The target was a response regulator receiver domain-containing protein from Actinomycetes.

Target sequence: MCGVIRVLVVDDEPDVRDLIVRWLRRDGHDVLASGSGAGALAAVEQHGMPDVALLDVAMPGMDGITLLTELRRRDPGLAAMFVTALWTPADMNRIRETGADHLAKPFTVTVLGHAVRRLAPGAGQ

Starting minibinder: PTHHHHRERKEERTLMILIRMLEQMIKEGGDVDDVKFLLQIVERRMKRMEEQGGHHHLHPLRRLVRRVRRRVDDYFDHRHHHAHQ

A model of the two together, with the target as the first chain:
Amino acid sequence: MCGVIRVLVVDDEPDVRDLIVRWLRRDGHDVLASGSGAGALAAVEQHGMPDVALLDVAMPGMDGITLLTELRRRDPGLAAMFVTALWTPADMNRIRETGADHLAKPFTVTVLGHAVRRLAPGAGQ
Amino acid sequence: PTHHHHRERKEERTLMILIRMLEQMIKEGGDVDDVKFLLQIVERRMKRMEEQGGHHHLHPLRRLVRRVRRRVDDYFDHRHHHAHQ
């Protein structure tokens, strides 16, 4: 039985974050959003863990890869995808080590929606 | 002043990402409400960048946003004509 998918969206750019949130909410997802890694951890403490995390990598302070490490201390199996515009070989290696997938900016609403549904609990029926 | 250059680069980079997302959405026949929403974001961002000053270096970006606005208007007209046929 499929329930409401809770998605955590973390991106320090408000315009990109608002766009992602709009698209996911229109698809019926429950969206928790933050502009920073520290803000995301605080939001999770207050509202609970997400089913799926969509994380920008390059953020001031706590980057998205470090954020995922912190989230997985609470839920080691947390499904996640990095959504980012800037990749270095070192970032790609770090992303690969997490086992999480990634999505390049720019992306479309269709690609985003498919990715989230693929990551959601029960996607493998 | 040197920090000013880094912030401007990020703001311009983000604008370009949003424009490319909008252009891709049009190419794929995306939902009209999504196209409208994203155009509003693009235009609002361009307006904010202009209000921060620096008119001369923004001319190419302003021309790009006007071109994208025209593409969106054409997109709306095309779908309007099909809906009424």

Every structure and binding effect here was predicted by computer; none was measured in a laboratory.

Round one combined Lys10Glu, Met21Ser and Asp33Ser. The binder's Lys10 had formed a salt bridge with the target's Asp12, Met21 had rested against the target's Leu19, Trp23, Pro106 and Phe107, and Asp33 had grazed its Arg22. Predicted association was strongly disfavored relative to the starting design, which remained the reference. Both serines made hydrogen bonds involving backbone atoms, probably poor compensation for the lost bridge and hydrophobic contact.

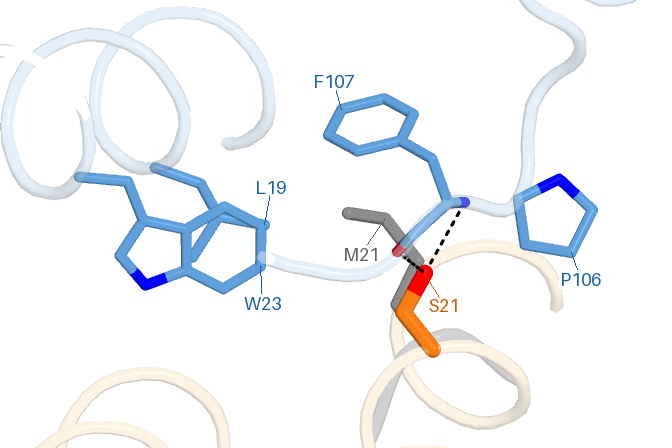
Met21Ser is shown with the old side chain in gray, the new in orange, and the target's Leu19, Trp23, Pro106 and Phe107 in blue. The close-ups each come from a single predicted structure, whose polar contacts are dashed; some don't hold up in repeat predictions, and the text doesn't count them.

Round two paired Thr14Val, beside the target's Glu13, with Met21Thr, at that same hydrophobic patch. Predicted binding deteriorated. Val14 kept its contact, while the shorter Thr21 hardly reached the patch, a possible source of the loss.

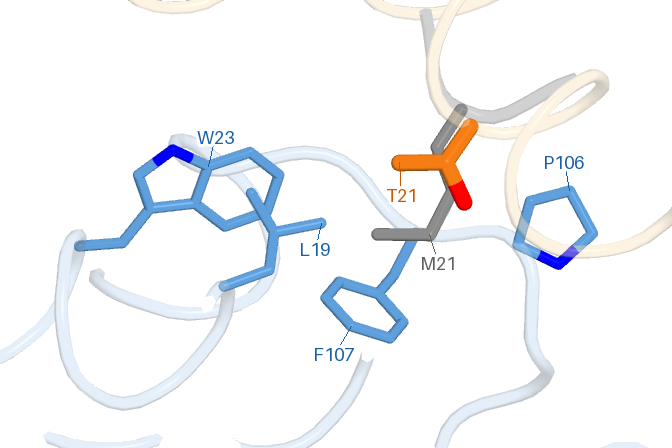
Met21Thr faces the target's Leu19, Trp23, Pro106 and Phe107.

Round three brought Ile41His and Arg45Lys to the second helix, where Ile41 had touched the target's Asp15 and Arg45 had bridged to its Glu13 and Asp15. The computed effect was negligible, and the reference stayed. His41 hydrogen-bonded to Asp15 and Lys45 kept the bridges, suggesting that either positive side chain could serve these acids.

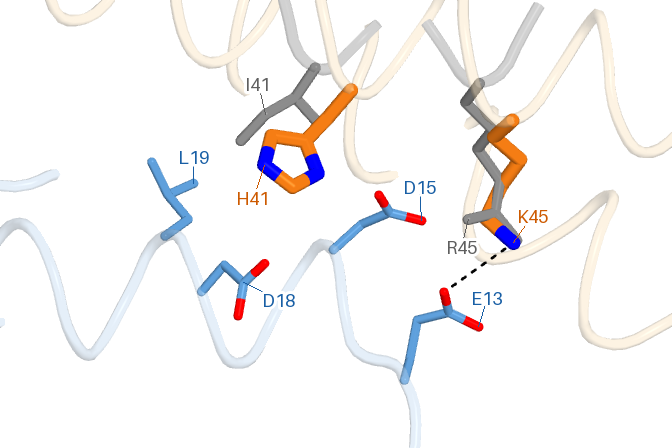
Ile41His and Arg45Lys appear with the target's Glu13, Asp15, Asp18 and Leu19.

Round four tried Lys10Asn and Arg45Tyr, both at residues bridging to the target's acidic stretch. Compared with the reference, the variant showed a large loss of predicted affinity. Asn10 found no lasting partner and Tyr45 only brushed the target's Glu13 and Asp15, so the missing charges were the likely cause.

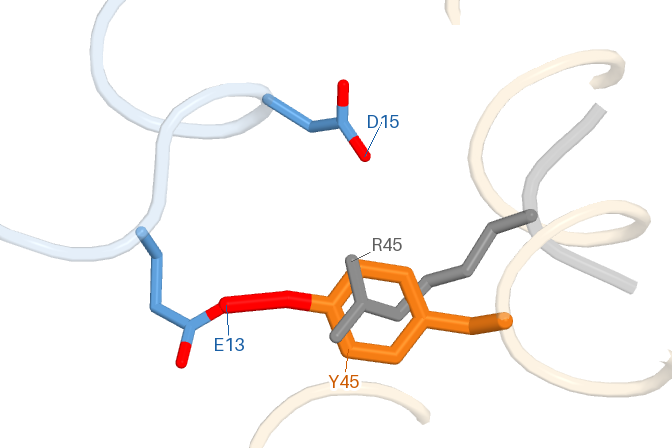
Arg45Tyr sits by the target's Glu13 and Asp15.

Round five combined Lys10Tyr, Ile17Leu and Met21Leu. Lys10 had paired with the target's Asp12, Ile17 had lain against its Lys105 and Pro106, and Met21 against the hydrophobic patch. Modelled association was heavily disfavored. Both leucines kept those contacts, so suspicion fell on Tyr10, which offered Asp12 a hydrogen bond in place of a salt bridge.

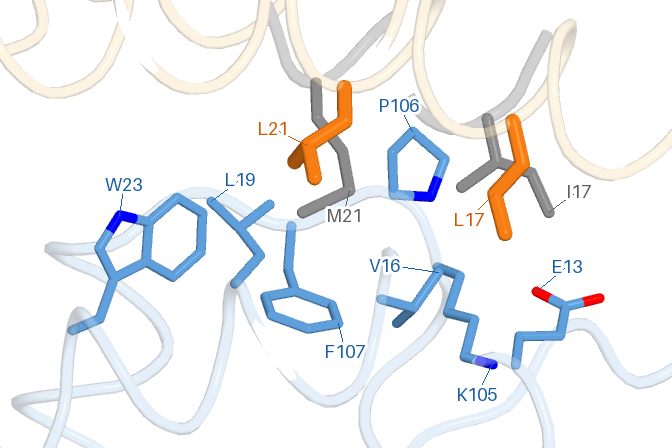
Met21Leu and Ile17Leu appear with target residues including Leu19, Trp23, Lys105 and Pro106.

Round six introduced Arg20Met and Gln24Met, where the old residues had touched the target's Pro106 and Thr108, respectively. Predicted binding improved, and this variant became the reference. Met20 stayed on Pro106, while Met24 spread across Pro106, Phe107 and Thr108. Flexible, nonpolar side chains plausibly suited this largely nonpolar loop, although neither substitution was tested alone.

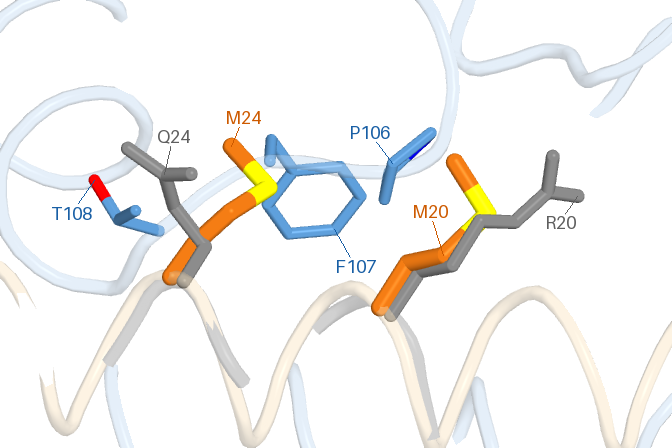
Gln24Met and Arg20Met lie along the target's Pro106, Phe107 and Thr108.

Round seven added Leu18Phe, Asp31Ser and Ile41Thr. Leu18 had skimmed the target's Asp15, Val16 and Leu19, Asp31 had bridged to its Arg26, and Ile41 had touched its Asp15. The computed effect was favorable, and all three entered the reference. Phe18 settled against Asp15 and Val16, Thr41 stayed on Asp15, and Ser31 gave up the bridge. Elsewhere, the binder's Arg44 gained a bridge to Asp15, and Met25 reached the target's Thr108 and Val109. Together these gains apparently outweighed the losses.

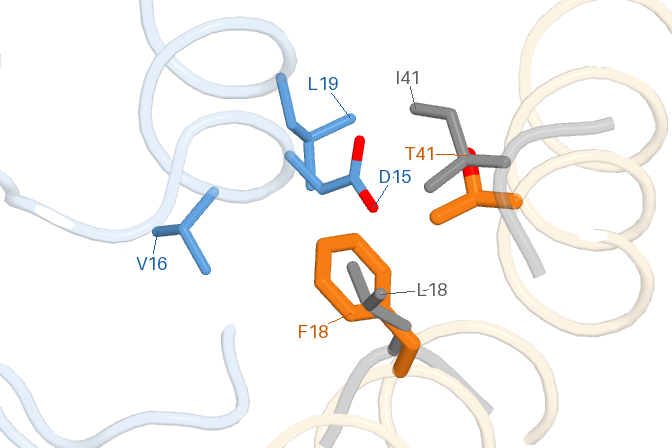
Leu18Phe and Ile41Thr appear with the target's Asp15, Val16 and Leu19.

Round eight tested Thr14Val, Asp33Ser and Phe37Tyr. Thr14 had touched the target's Glu13, Asp33 had grazed its Arg22, and Phe37 had covered its Leu19 and Arg22. Predicted affinity showed essentially no change, so the reference stood. Ser33 hydrogen-bonded to Arg22, while Val14 and Tyr37 kept the old contacts, presumably because their shapes were similar.

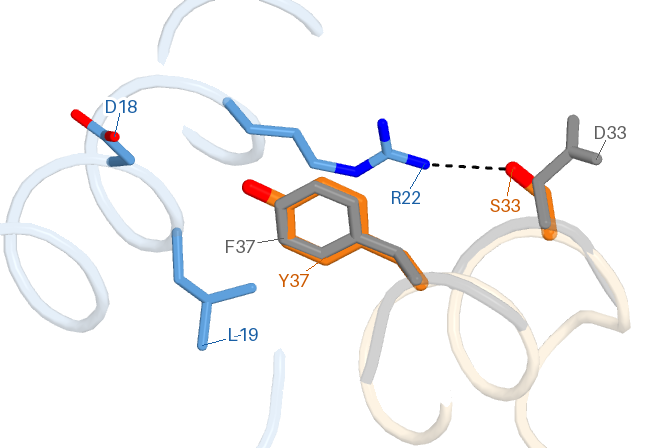
Phe37Tyr and Asp33Ser appear with the target's Asp18, Leu19 and Arg22.

Round nine combined Phe18Met, Glu28Leu and Phe37Trp. Phe18 had rested on the target's Asp15 and Val16, Glu28 had hydrogen-bonded to its Thr108, and Phe37 had covered its Leu19 and Arg22. Predicted association was disfavored relative to the reference. Trp37 extended to the target's Asp18, but Met18 lost Val16, and the binder's Leu28, Met24 and Met25 all loosened from Thr108, which may have cost more.

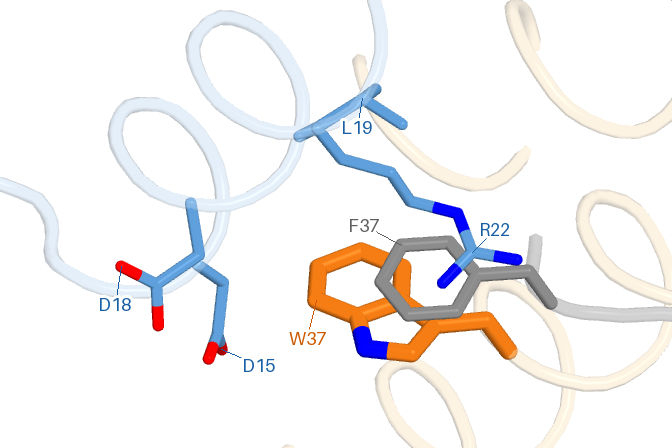
Phe37Trp faces the target's Asp15, Asp18, Leu19 and Arg22.

Round ten tried Met21Phe, Arg44His and Arg45Phe. Met21 had occupied the hydrophobic patch, and both arginines had bridged to the target's Asp15, with Arg45 also reaching Glu13. Modelled binding deteriorated sharply. Phe21 added contact with the target's Trp23, but His44 disengaged and Phe45 merely leaned on Asp15. Leaving those acids without partners probably hurt.

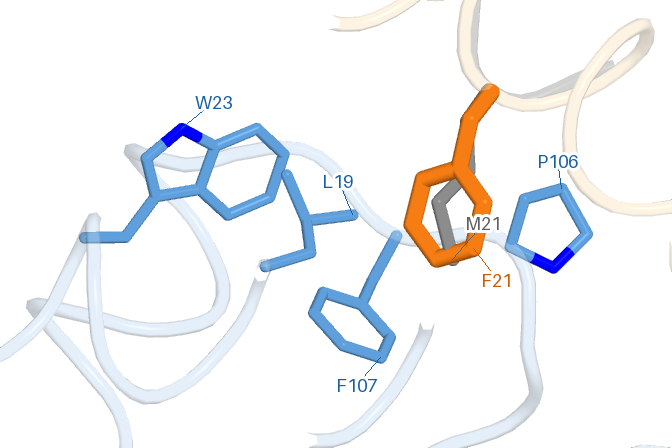
Met21Phe is shown against the target's Leu19, Trp23, Pro106 and Phe107.

Round eleven brought Met24His, Leu38Phe and Arg45Ser. Met24 had spanned the target's Pro106 to Thr108, Leu38 had touched its Leu19, and Arg45 had held its Glu13 and Asp15. The predicted effect was strongly unfavorable. Phe38 reached the target's Trp23, but His24 and Ser45 scarcely engaged, which likely weakened both the loop contact and the charge pairing.

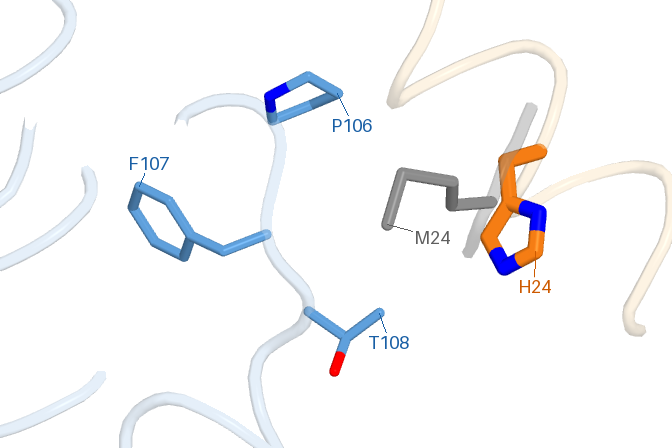
Met24His sits by the target's Pro106, Phe107 and Thr108.

Round twelve combined Lys10Phe, Asp34Phe and Arg45Glu. Lys10 and Arg45 had paired with the target's acids, while Asp34 had bridged to its Arg22 and Arg26 and hydrogen-bonded to its Trp23. The variant showed a large loss of predicted affinity. It could not be placed reliably, so its contacts were unknown, but removing or reversing complementary charges was a plausible cause.

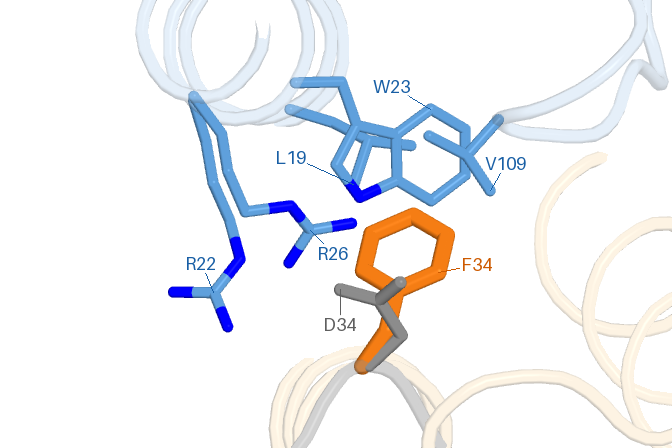
Asp34Phe, laid onto the earlier design's pose, appears with the target's Leu19, Arg22, Trp23, Arg26 and Val109.

Round thirteen tested Met21Phe, Thr41Val and Arg48Lys. Met21 had sat in the hydrophobic patch, Thr41 had touched the target's Asp15, and Arg48 had only brushed it. Computed association was disfavored. Val41 kept its contact, Lys48 made none that lasted, and Phe21 again reached the target's Trp23. The binder's Met25 and Glu28 lost interactions with the target's Thr108, as in round ten, perhaps because the bulky ring shifted the helix.

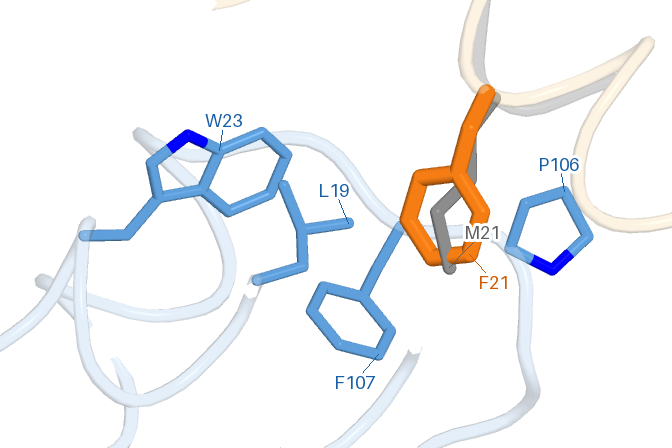
Met21Phe lies among the target's Leu19, Trp23, Pro106 and Phe107.

Round fourteen tried Phe18Ala, Phe37Met and Leu38Met. Phe18 had rested on the target's Asp15 and Val16, and the other two on its Leu19, with Phe37 also covering Arg22. Predicted binding deteriorated greatly. The new methionines kept their partners, but Ala18 fell out of contact and the binder's Met25 left the target's Thr108 and Val109. Losing the bulk at position 18 probably contributed.

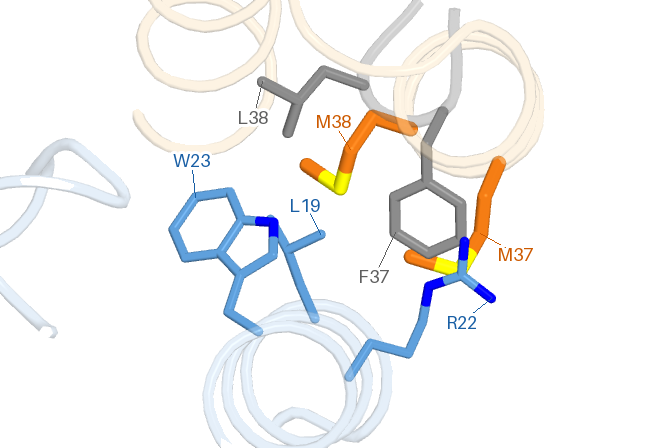
Phe37Met and Leu38Met face the target's Leu19, Arg22 and Trp23.

Round fifteen combined Ile17Met, Met21Phe and Met25Ile. Ile17 had touched the target's Lys105 and Pro106, Met21 its hydrophobic patch, and Met25 its Trp23, Thr108 and Val109. The modelled effect was unfavorable. Phe21 added Trp23, but Met17 retained only Lys105, Ile25 retained only Trp23, and the binder's Lys10 lost its bridge. The first helix seemed to fit less well overall.

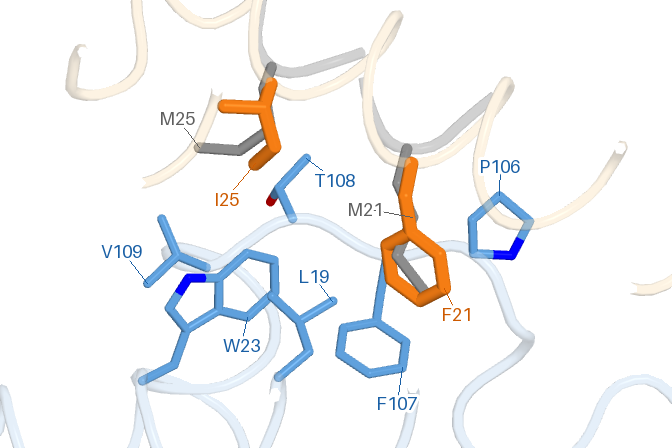
Met21Phe and Met25Ile appear with target residues including Trp23, Phe107, Thr108 and Val109.

Round sixteen introduced Asp34Trp, Thr41Arg and Arg45Tyr. Asp34 had held the target's Arg22, Trp23 and Arg26, Thr41 had touched its Asp15, and Arg45 had bridged to its Glu13 and Asp15. Predicted affinity fell far below that of the reference. Arg41 bridged to the target's Asp15 and Asp18, but Trp34 offered only nonpolar contact and Tyr45 only hydrogen bonds. The new bridges apparently could not replace the old.

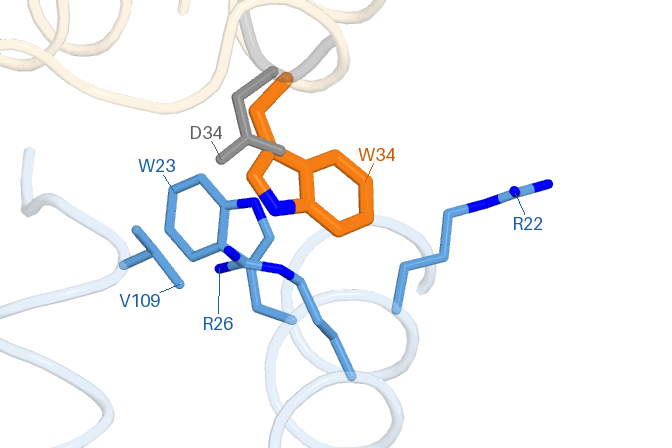
Asp34Trp sits by the target's Arg22, Trp23, Arg26 and Val109.

Round seventeen paired Glu8Leu with Lys10Arg. Glu8 had lacked a regular partner, while Lys10 had bridged to the target's Asp12. Predicted association was on par with the reference, which was retained. Leu8 stayed unengaged and Arg10 preserved the bridge, suggesting that positive charge was what position 10 needed.

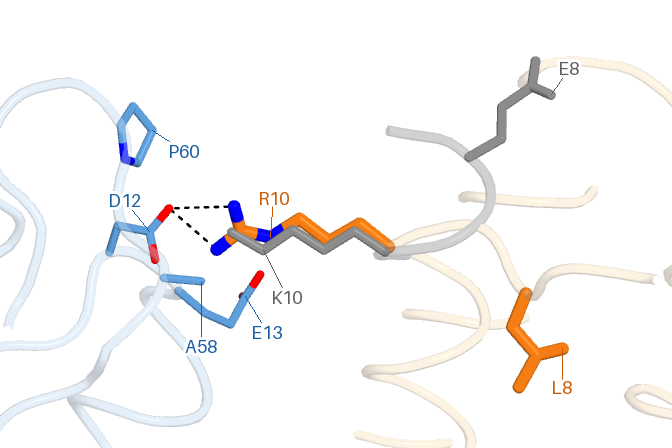
Lys10Arg and Glu8Leu appear with the target's Asp12, Glu13, Ala58 and Pro60.

Round eighteen tested Met21Thr, at the hydrophobic patch, and Phe37Tyr, over the target's Leu19 and Arg22. Predicted binding persisted about unchanged, and the reference stayed. Tyr37 kept its contacts, while Thr21 only skimmed the patch. The binder's Phe18 now reached Leu19 and may have compensated, though the contacts did not settle why this differed from round two.

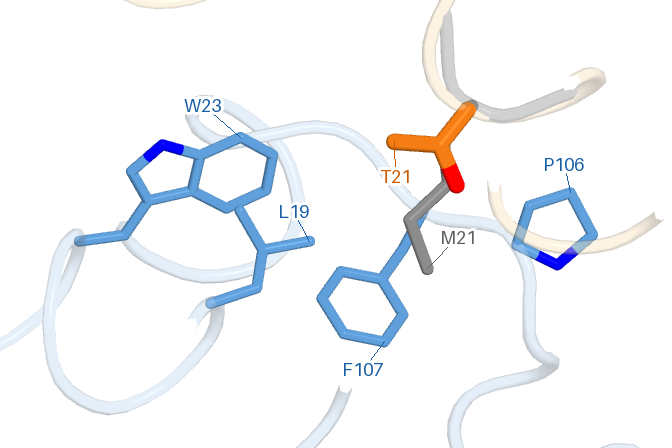
Met21Thr is shown beside the target's Leu19, Trp23, Pro106 and Phe107.

The best design was therefore the one from round seven, carrying Leu18Phe, Arg20Met, Gln24Met, Asp31Ser and Ile41Thr. It was predicted to bind far better than the start, with a confidently modelled interface.

Final sequence: PTHHHHRERKEERTLMIFIMMLEMMIKEGGSVDDVKFLLQTVERRMKRMEEQGGHHHLHPLRRLVRRVRRRVDDYFDHRHHHAHQ

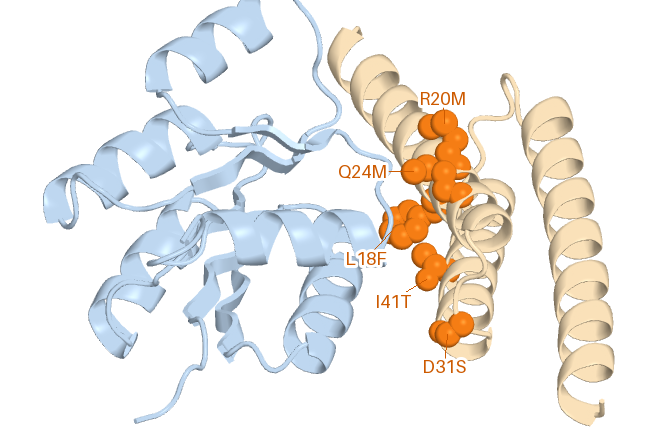
The final complex has the target in pale blue, the binder in pale orange, and the changed side chains as orange spheres.

The predictions favored complementary charges around a nonpolar center. Binder positions 10 and 45 called for lysine or arginine facing the target's Asp12, Glu13 and Asp15, supported by Arg44, while Asp34 answered the target's Arg22 and Arg26. Between them, the favored binder placed Ile17 and methionines at 20, 21, 24 and 25 along the target's Lys105 to Val109, with Glu28 hydrogen-bonding to Thr108. It also set Phe18 against the target's Val16, and Leu38 and a phenylalanine or tyrosine at 37 over its Leu19. Binder positions 14, 33 and 41 appeared more forgiving.

The predictions argued against removing the charge at 10, 34 or 45, shrinking Phe18, or putting phenylalanine at 21, although each of these was only ever tried alongside other substitutions.